User: A tyrosine lies on a strand of this target, in a site it shares with isoleucines and arginines. The protein is the H+-transporting two-sector ATPase delta/epsilon subunit from the Microgenomates group, or possibly one domain of it.

Target: MANLISVVVRDRKGVVWEGQATAVTGRNVVGTFDVLPEHSNFISIISKKLIVKTADKKNREFNVESGIMQVRENKVMIYLGVK

Starting minibinder: SLSVEEAVNMIKTLKKQNKMLIKLVEELLEMVKNGESLVYDDGFDFREALFEMLDTFEEQIKERMKTATKEEKKILKKLLKEIKKMKKILEEYQ

Predicted structure:
Amino acid sequence: MANLISVVVRDRKGVVWEGQATAVTGRNVVGTFDVLPEHSNFISIISKKLIVKTADKKNREFNVESGIMQVRENKVMIYLGVK
Amino acid sequence: SLSVEEAVNMIKTLKKQNKMLIKLVEELLEMVKNGESLVYDDGFDFREALFEMLDTFEEQIKERMKTATKEEKKILKKLLKEIKKMKKILEEYQ
């Protein structure tokens, strides 16, 4: 049984979306990367597109001009910048 | 040692990361201009996060400098100068 990741997407106004995911796909300056359960802690700038593969087998996509992804323990926090 | 292609790709990546950091600092300045808090509602401190990322990036640039060619060093020194400017900006809004 795959573990789940707690994901919270925030902008300047508050929480845009939150839920459980099996994977989160982001894009940084090096390229596309995936965050899976039990990933190590890190922080990265993300851009263009964020994809959250939710526990119900749906993909949620967010357009990201520039944002910050912070991964700590089993939680992924996304901070969308201005707009 | 890196191939020529690998070295060019690394420099391009560093320049792109520098541009993204500049954009985030510009967003911070816009927040300040609008009187917005630099701390998100969960306690995430945008200024502190940017400063930490700039520190890490500066170390990355300095490490790359150790094996850089003369032409690459010119580009890296320019990036380092921009990083130092951004850090000074962030220090003014602590």

How do they meet?

Reply: Every structure and every effect on binding here comes from a computer prediction of the interface, not from measurement. The tyrosine is the target's Y79, and the binder's loop meets it with Y40, D42 and F44. Binder D41 and D42 form salt bridges with target R10. From the binder's first helix, M20, L21 and L24 reach the target's hydrophobic patch of I43, I45 and I68, as do F46 and M53 from the second.

User: What does F44→L do in the binder's loop?

Reply: Predicted affinity falls sharply. F44 rests against target I68, Q70 and Y79, whereas the leucine variant cannot be placed reliably. Leucine is hydrophobic too, so the site probably needs the broad, flat ring. The start remains the running best.

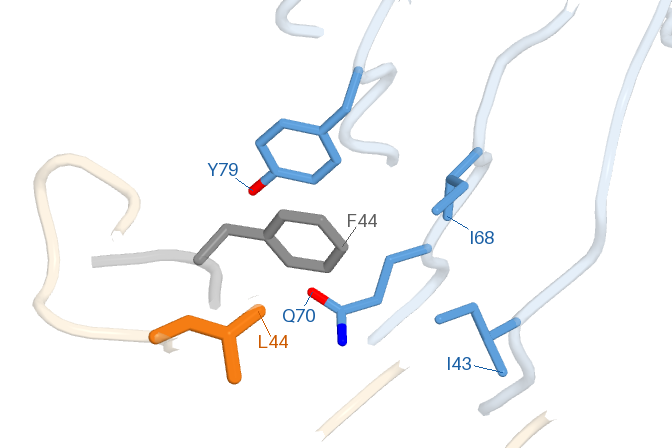
F44→L laid onto the earlier pose, with the old side chain gray, the new one orange and target I43, I68, Q70 and Y79 blue. The close-ups each come from a single predicted structure, whose polar contacts are dashed; the description keeps to bonds found in a majority of the models.

User: What about T13→M, L24→S, D42→N and F44→I together?

Reply: There is a large fall in predicted affinity, and no dependable pose. Binder T13 had touched target V29, and L24 had covered target I45 and I68. Serine offers less hydrophobic surface, asparagine lacks the charge that pairs with target R10, and isoleucine lacks the ring. Any of these could contribute.

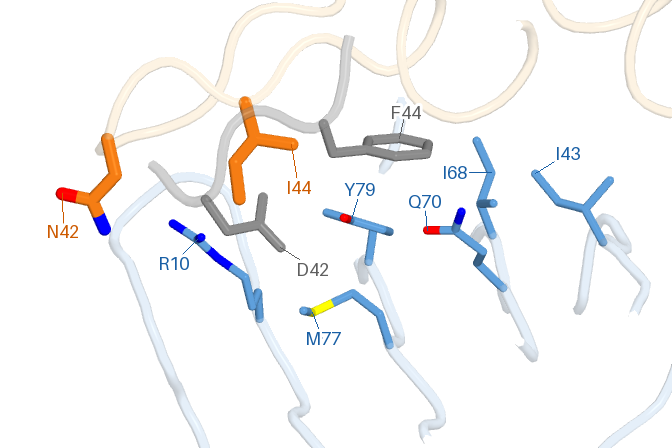
F44→I and D42→N with target R10, I43, I68, Q70, M77 and Y79.

User: And E27→F with A49→V, one on each helix?

Reply: Predicted affinity drops steeply. Binder E27 had hydrogen-bonded to target S66 and touched V82, while A49 only grazed target I43. Phenylalanine cannot make that hydrogen bond and both mutations add bulk, but without a trustworthy pose the cause stays open.

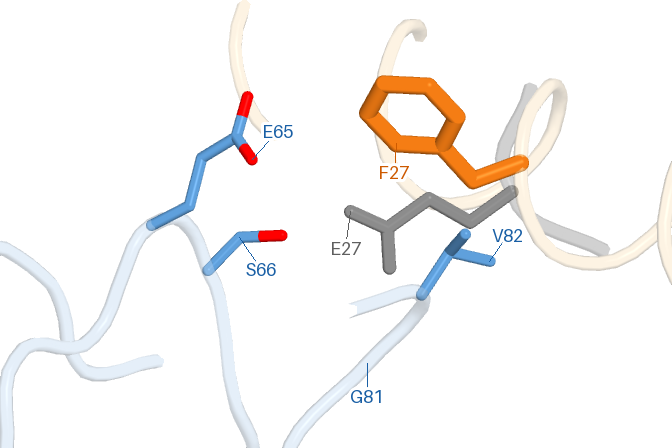
E27→F laid onto the earlier pose, with target E65, S66, G81 and V82.

User: How does M53→Q fare on the second helix?

Reply: Predicted affinity rises, making this the running best. Methionine touched target I43, I45 and I68, and the more polar glutamine keeps only I43. The binder shifts: its L24 gains target I43 and S44, its M20 trades target I45 for V30, and its T13 and Q17 leave target V29. The benefit may come from this reseating.

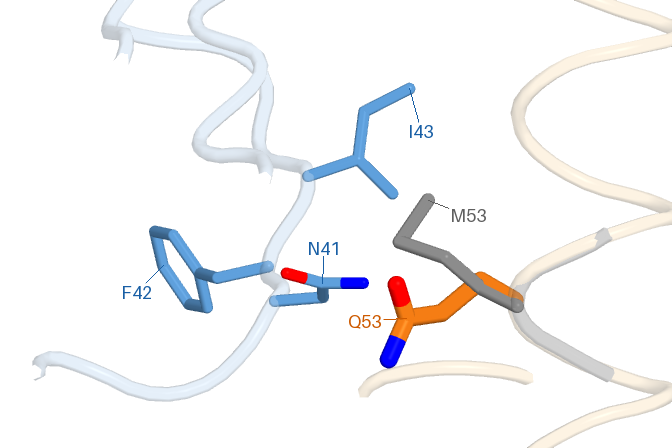
M53→Q with target N41, F42 and I43, the old binder laid onto the new pose.

User: What happens with E27→D and Y40→A?

Reply: Predicted affinity falls. In the running best, binder Y40 lies against target R10, D11, R12 and Y79 and hydrogen-bonds to the backbone of L80 and V82. Alanine retains only R10. In the variant's different pose, binder residue 27 leaves target I45 for Y79 and V82, hydrogen-bonding to Y79. That apparently fails to replace what the tyrosine supplied, though neither mutation is tested alone.

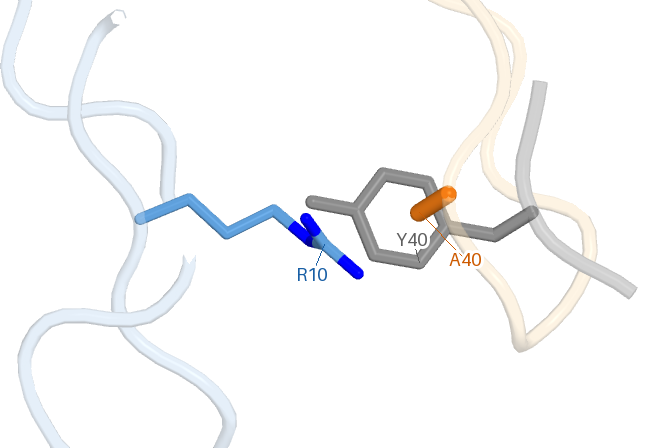
Y40→A with target R10, the old binder laid onto the new pose.

User: And E52→D by itself?

Reply: Predicted affinity holds about level, so the running best keeps E52. This second-helix glutamate forms a salt bridge with target R72, while the shorter aspartate has no lasting contact. The bridge seems to add little, as is common for charge pairs exposed to water.

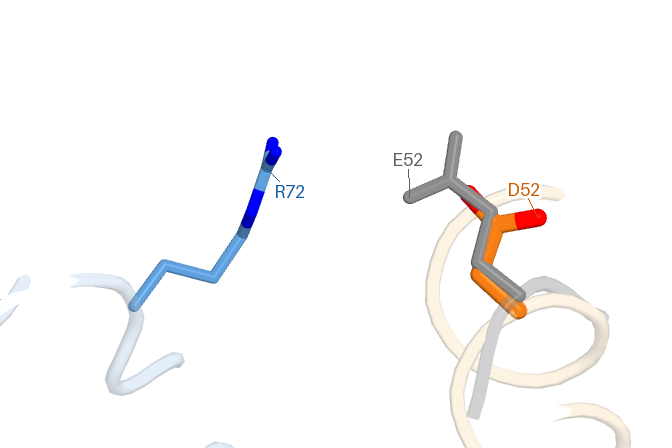
E52→D with target R72.

User: Suppose F44→L is paired with L50→M?

Reply: The pair sends predicted affinity far down, with no reliable placement. Binder L50 only brushed target I43. Since F44→L alone does similar damage, methionine appears unable to make up for the ring's contacts with target I68, Q70 and Y79.

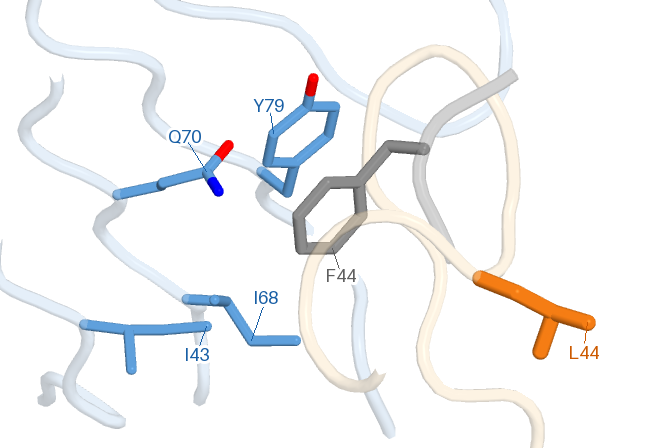
F44→L laid onto the earlier pose, with target I43, I68, Q70 and Y79.

User: What of D41→Y and F44→H, both in the loop?

Reply: Predicted affinity falls heavily, and the pose becomes uncertain. Tyrosine cannot replace binder D41's salt bridge to target R10. Histidine keeps a ring, but a smaller, more polar one that may suit target I68 and Y79 poorly. The two effects cannot be separated.

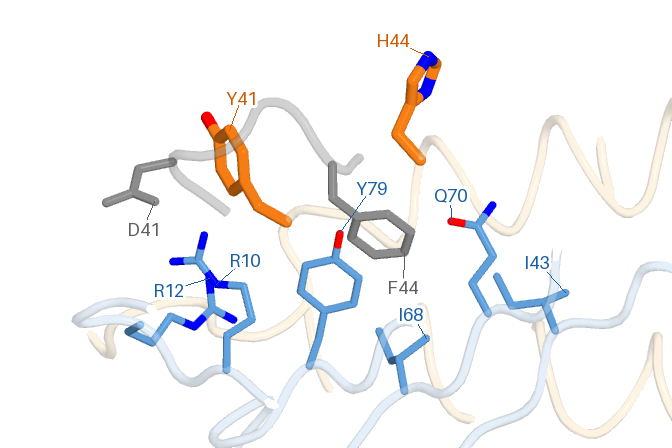
F44→H and D41→Y laid onto the earlier pose, with target R10, R12, I43, I68, Q70 and Y79.

User: And F44→H with D42→M?

Reply: This also brings a steep fall in predicted affinity. The binder sits differently, and its H44 finds no stable partner. Binder M42 still touches target R10 and Y79, but without aspartate's salt bridge and hydrogen bond. Losing both polar pairing and ring packing is a plausible cause.

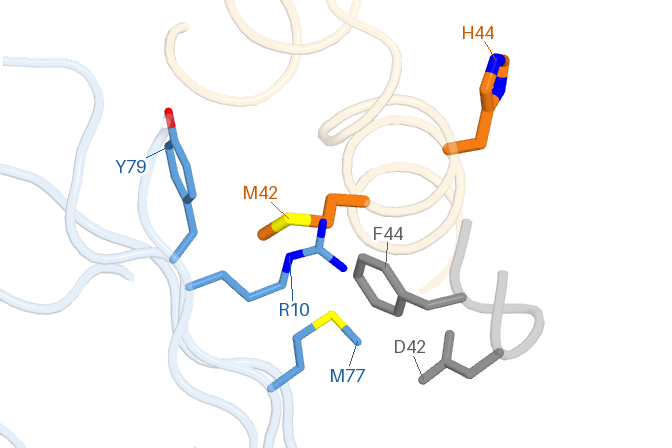
D42→M and F44→H with target R10, M77 and Y79, the old binder laid onto the new pose.

User: What do K16→E and M20→H do on the first helix?

Reply: They raise predicted affinity, and both join Q53 in the running best. Binder residue 16 has no persistent target contact before or after. Where M20 touched target V30, H20 lies against target F42 and S44 and hydrogen-bonds to the backbone of I43, although binder S37 loses a hydrogen bond to target R12. A ring that both packs and bonds to a strand's backbone is the likelier explanation, but the charge reversal at 16 may contribute.

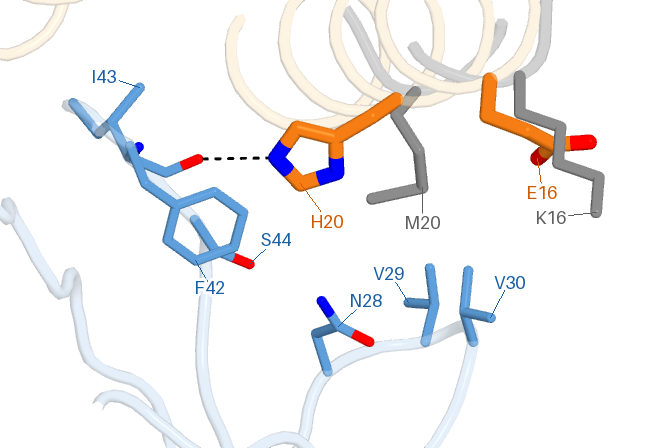
M20→H and K16→E with target N28, V29, V30, F42, I43 and S44.

User: How about F44→M with E52→D?

Reply: Predicted affinity falls a long way, and no credible pose emerges. Giving up the bridge to target R72 made little difference earlier, so suspicion rests on binder position 44. Flexible methionine probably cannot match a rigid ring against target I68, Q70 and Y79.

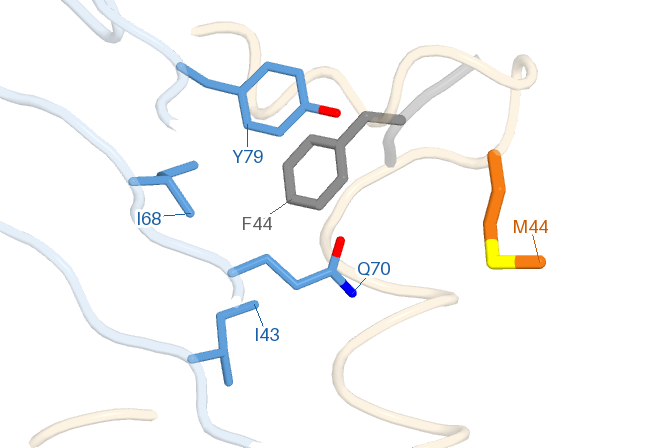
F44→M laid onto the earlier pose, with target I43, I68, Q70 and Y79.

User: What follows from K23→S, E30→D, V32→A and T56→I?

Reply: Predicted affinity rises, and all four enter the running best. On the binder's first helix, S23 gives up lysine's faint touch on target V29 and V30, while positions 30 and 32 have no regular contact either way. On the second, I56 reaches target N41, which threonine did not. Binder Y40 also stops packing against target L80. The larger nonpolar side chain at 56 may help, but no single mutation can take the credit.

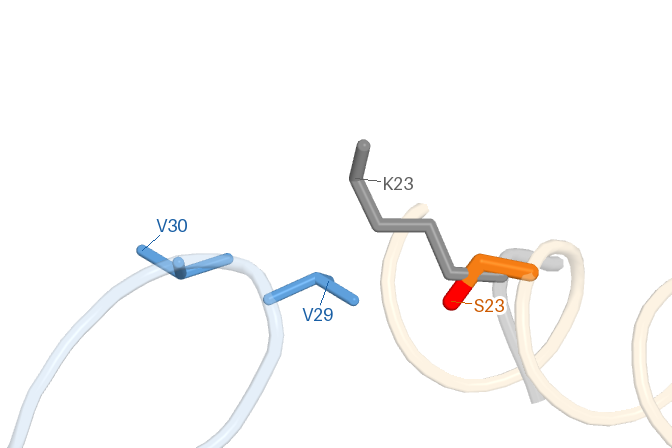
K23→S with target V29 and V30.

User: And S37→Y, Y40→M, F46→D and Q53→H?

Reply: Predicted affinity plunges, leaving no dependable pose. In the running best, binder S37 again hydrogen-bonds to target R12, Y40 bonds to the target backbone, and F46 covers target I43, I45 and I68. Binder Q53 now lies along target N41, F42 and I43, bonding to N41's backbone. The variant puts those bonds at risk and offers a charge to a hydrophobic patch, so several causes are plausible.

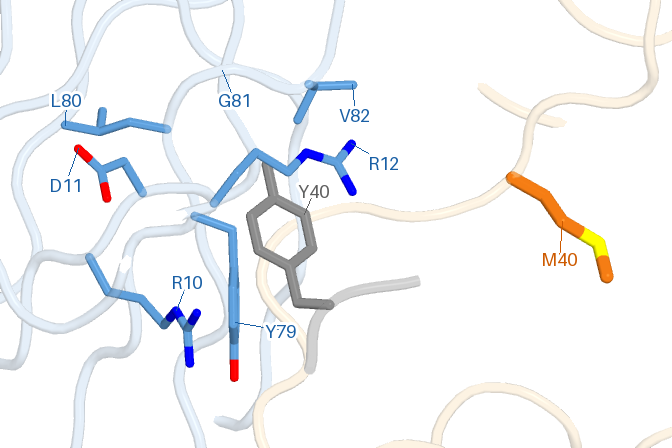
Y40→M laid onto the earlier pose, with target R10, D11, R12, Y79, L80, G81 and V82.

User: What about F46→L and F51→Y on the second helix?

Reply: The fall in predicted affinity is large. The pose shifts, and binder L46 touches target V82 instead of the isoleucine patch. Binder L24 also picks up V82, and E52 loses its bridge to target R72. Position 51 has no steady partner on the target either way, so the lost ring at 46 is the likelier cause, though Y51 could affect the binder's own packing.

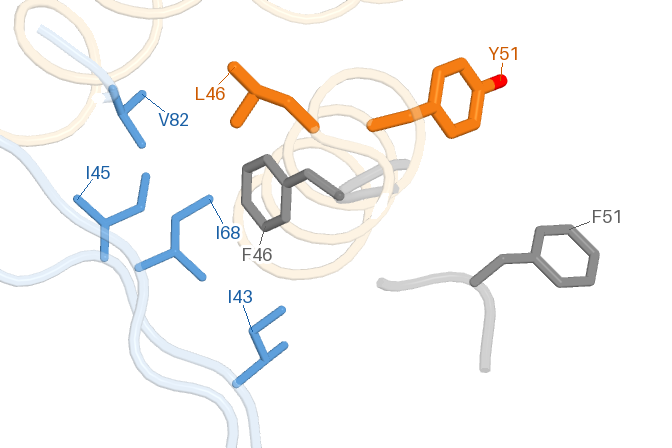
F46→L and F51→Y with target I43, I45, I68 and V82.

User: How do D42→E and I56→V fare?

Reply: Predicted affinity falls sharply. Binder D42 engaged both target R10 and Y79, but glutamate holds neither, suggesting that reach matters as well as charge. The smaller V56 only skims target N41. Binder Y40 gains a hydrogen bond to the backbone of target R12, apparently too little to offset these losses.

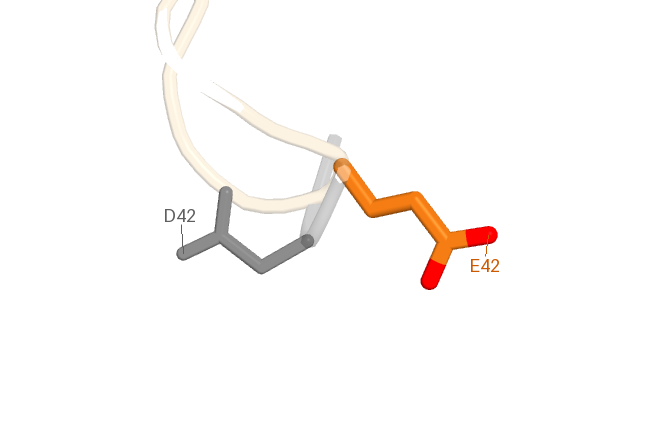
D42→E, the old binder laid onto the new pose, with no target residue near enough to draw.

User: And F46→Q alone?

Reply: Predicted affinity drops greatly, and the binder has no convincing placement. A polar amide replaces the ring that covered target I43, I45 and I68. This single mutation supports the inference that the patch needs a large hydrophobic partner here.

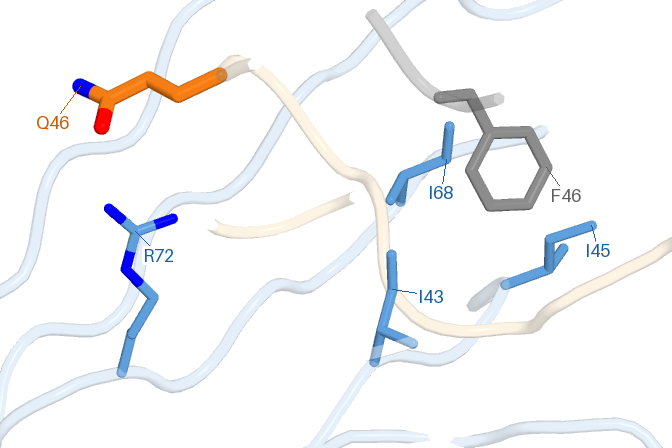
F46→Q laid onto the earlier pose, with target I43, I45, I68 and R72.

User: Which design comes out best overall?

Reply: The one carrying K16→E, M20→H, K23→S, E30→D, V32→A, M53→Q and T56→I. Its predicted affinity is far above the start's, and its interface is modelled with confidence.

Final design: SLSVEEAVNMIKTLKEQNKHLISLVEELLDMAKNGESLVYDDGFDFREALFEQLDIFEEQIKERMKTATKEEKKILKKLLKEIKKMKKILEEYQ

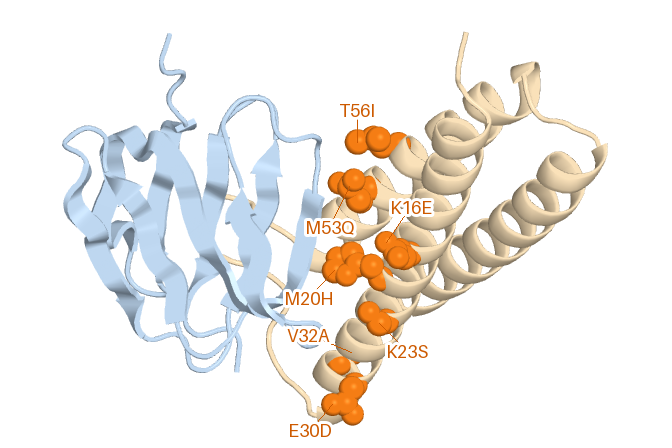
The whole final complex, with the target pale blue, the binder pale orange and side chains that differ from the start as orange spheres.

User: So what does this target want from a binder?

Reply: The predictions favor phenylalanine at binder position 44, against target I68 and Y79, and at 46, over the isoleucine patch alongside binder L24. Single mutations support both rings. With less direct evidence, they favor binder aspartates at 41 and 42 for target R10, and a tyrosine at 40 that both packs and bonds to the target backbone.

Along target N41 to S44, they favor polar side chains that can also pack, namely binder Q53 and probably H20, with I56 a possible help. The salt bridge from binder E52 looks dispensable.

The changes to avoid, by these predictions, are smaller, more flexible or polar replacements for either phenylalanine, and probably removing the ring at 40, the charge at 41, or the charge and short reach at 42.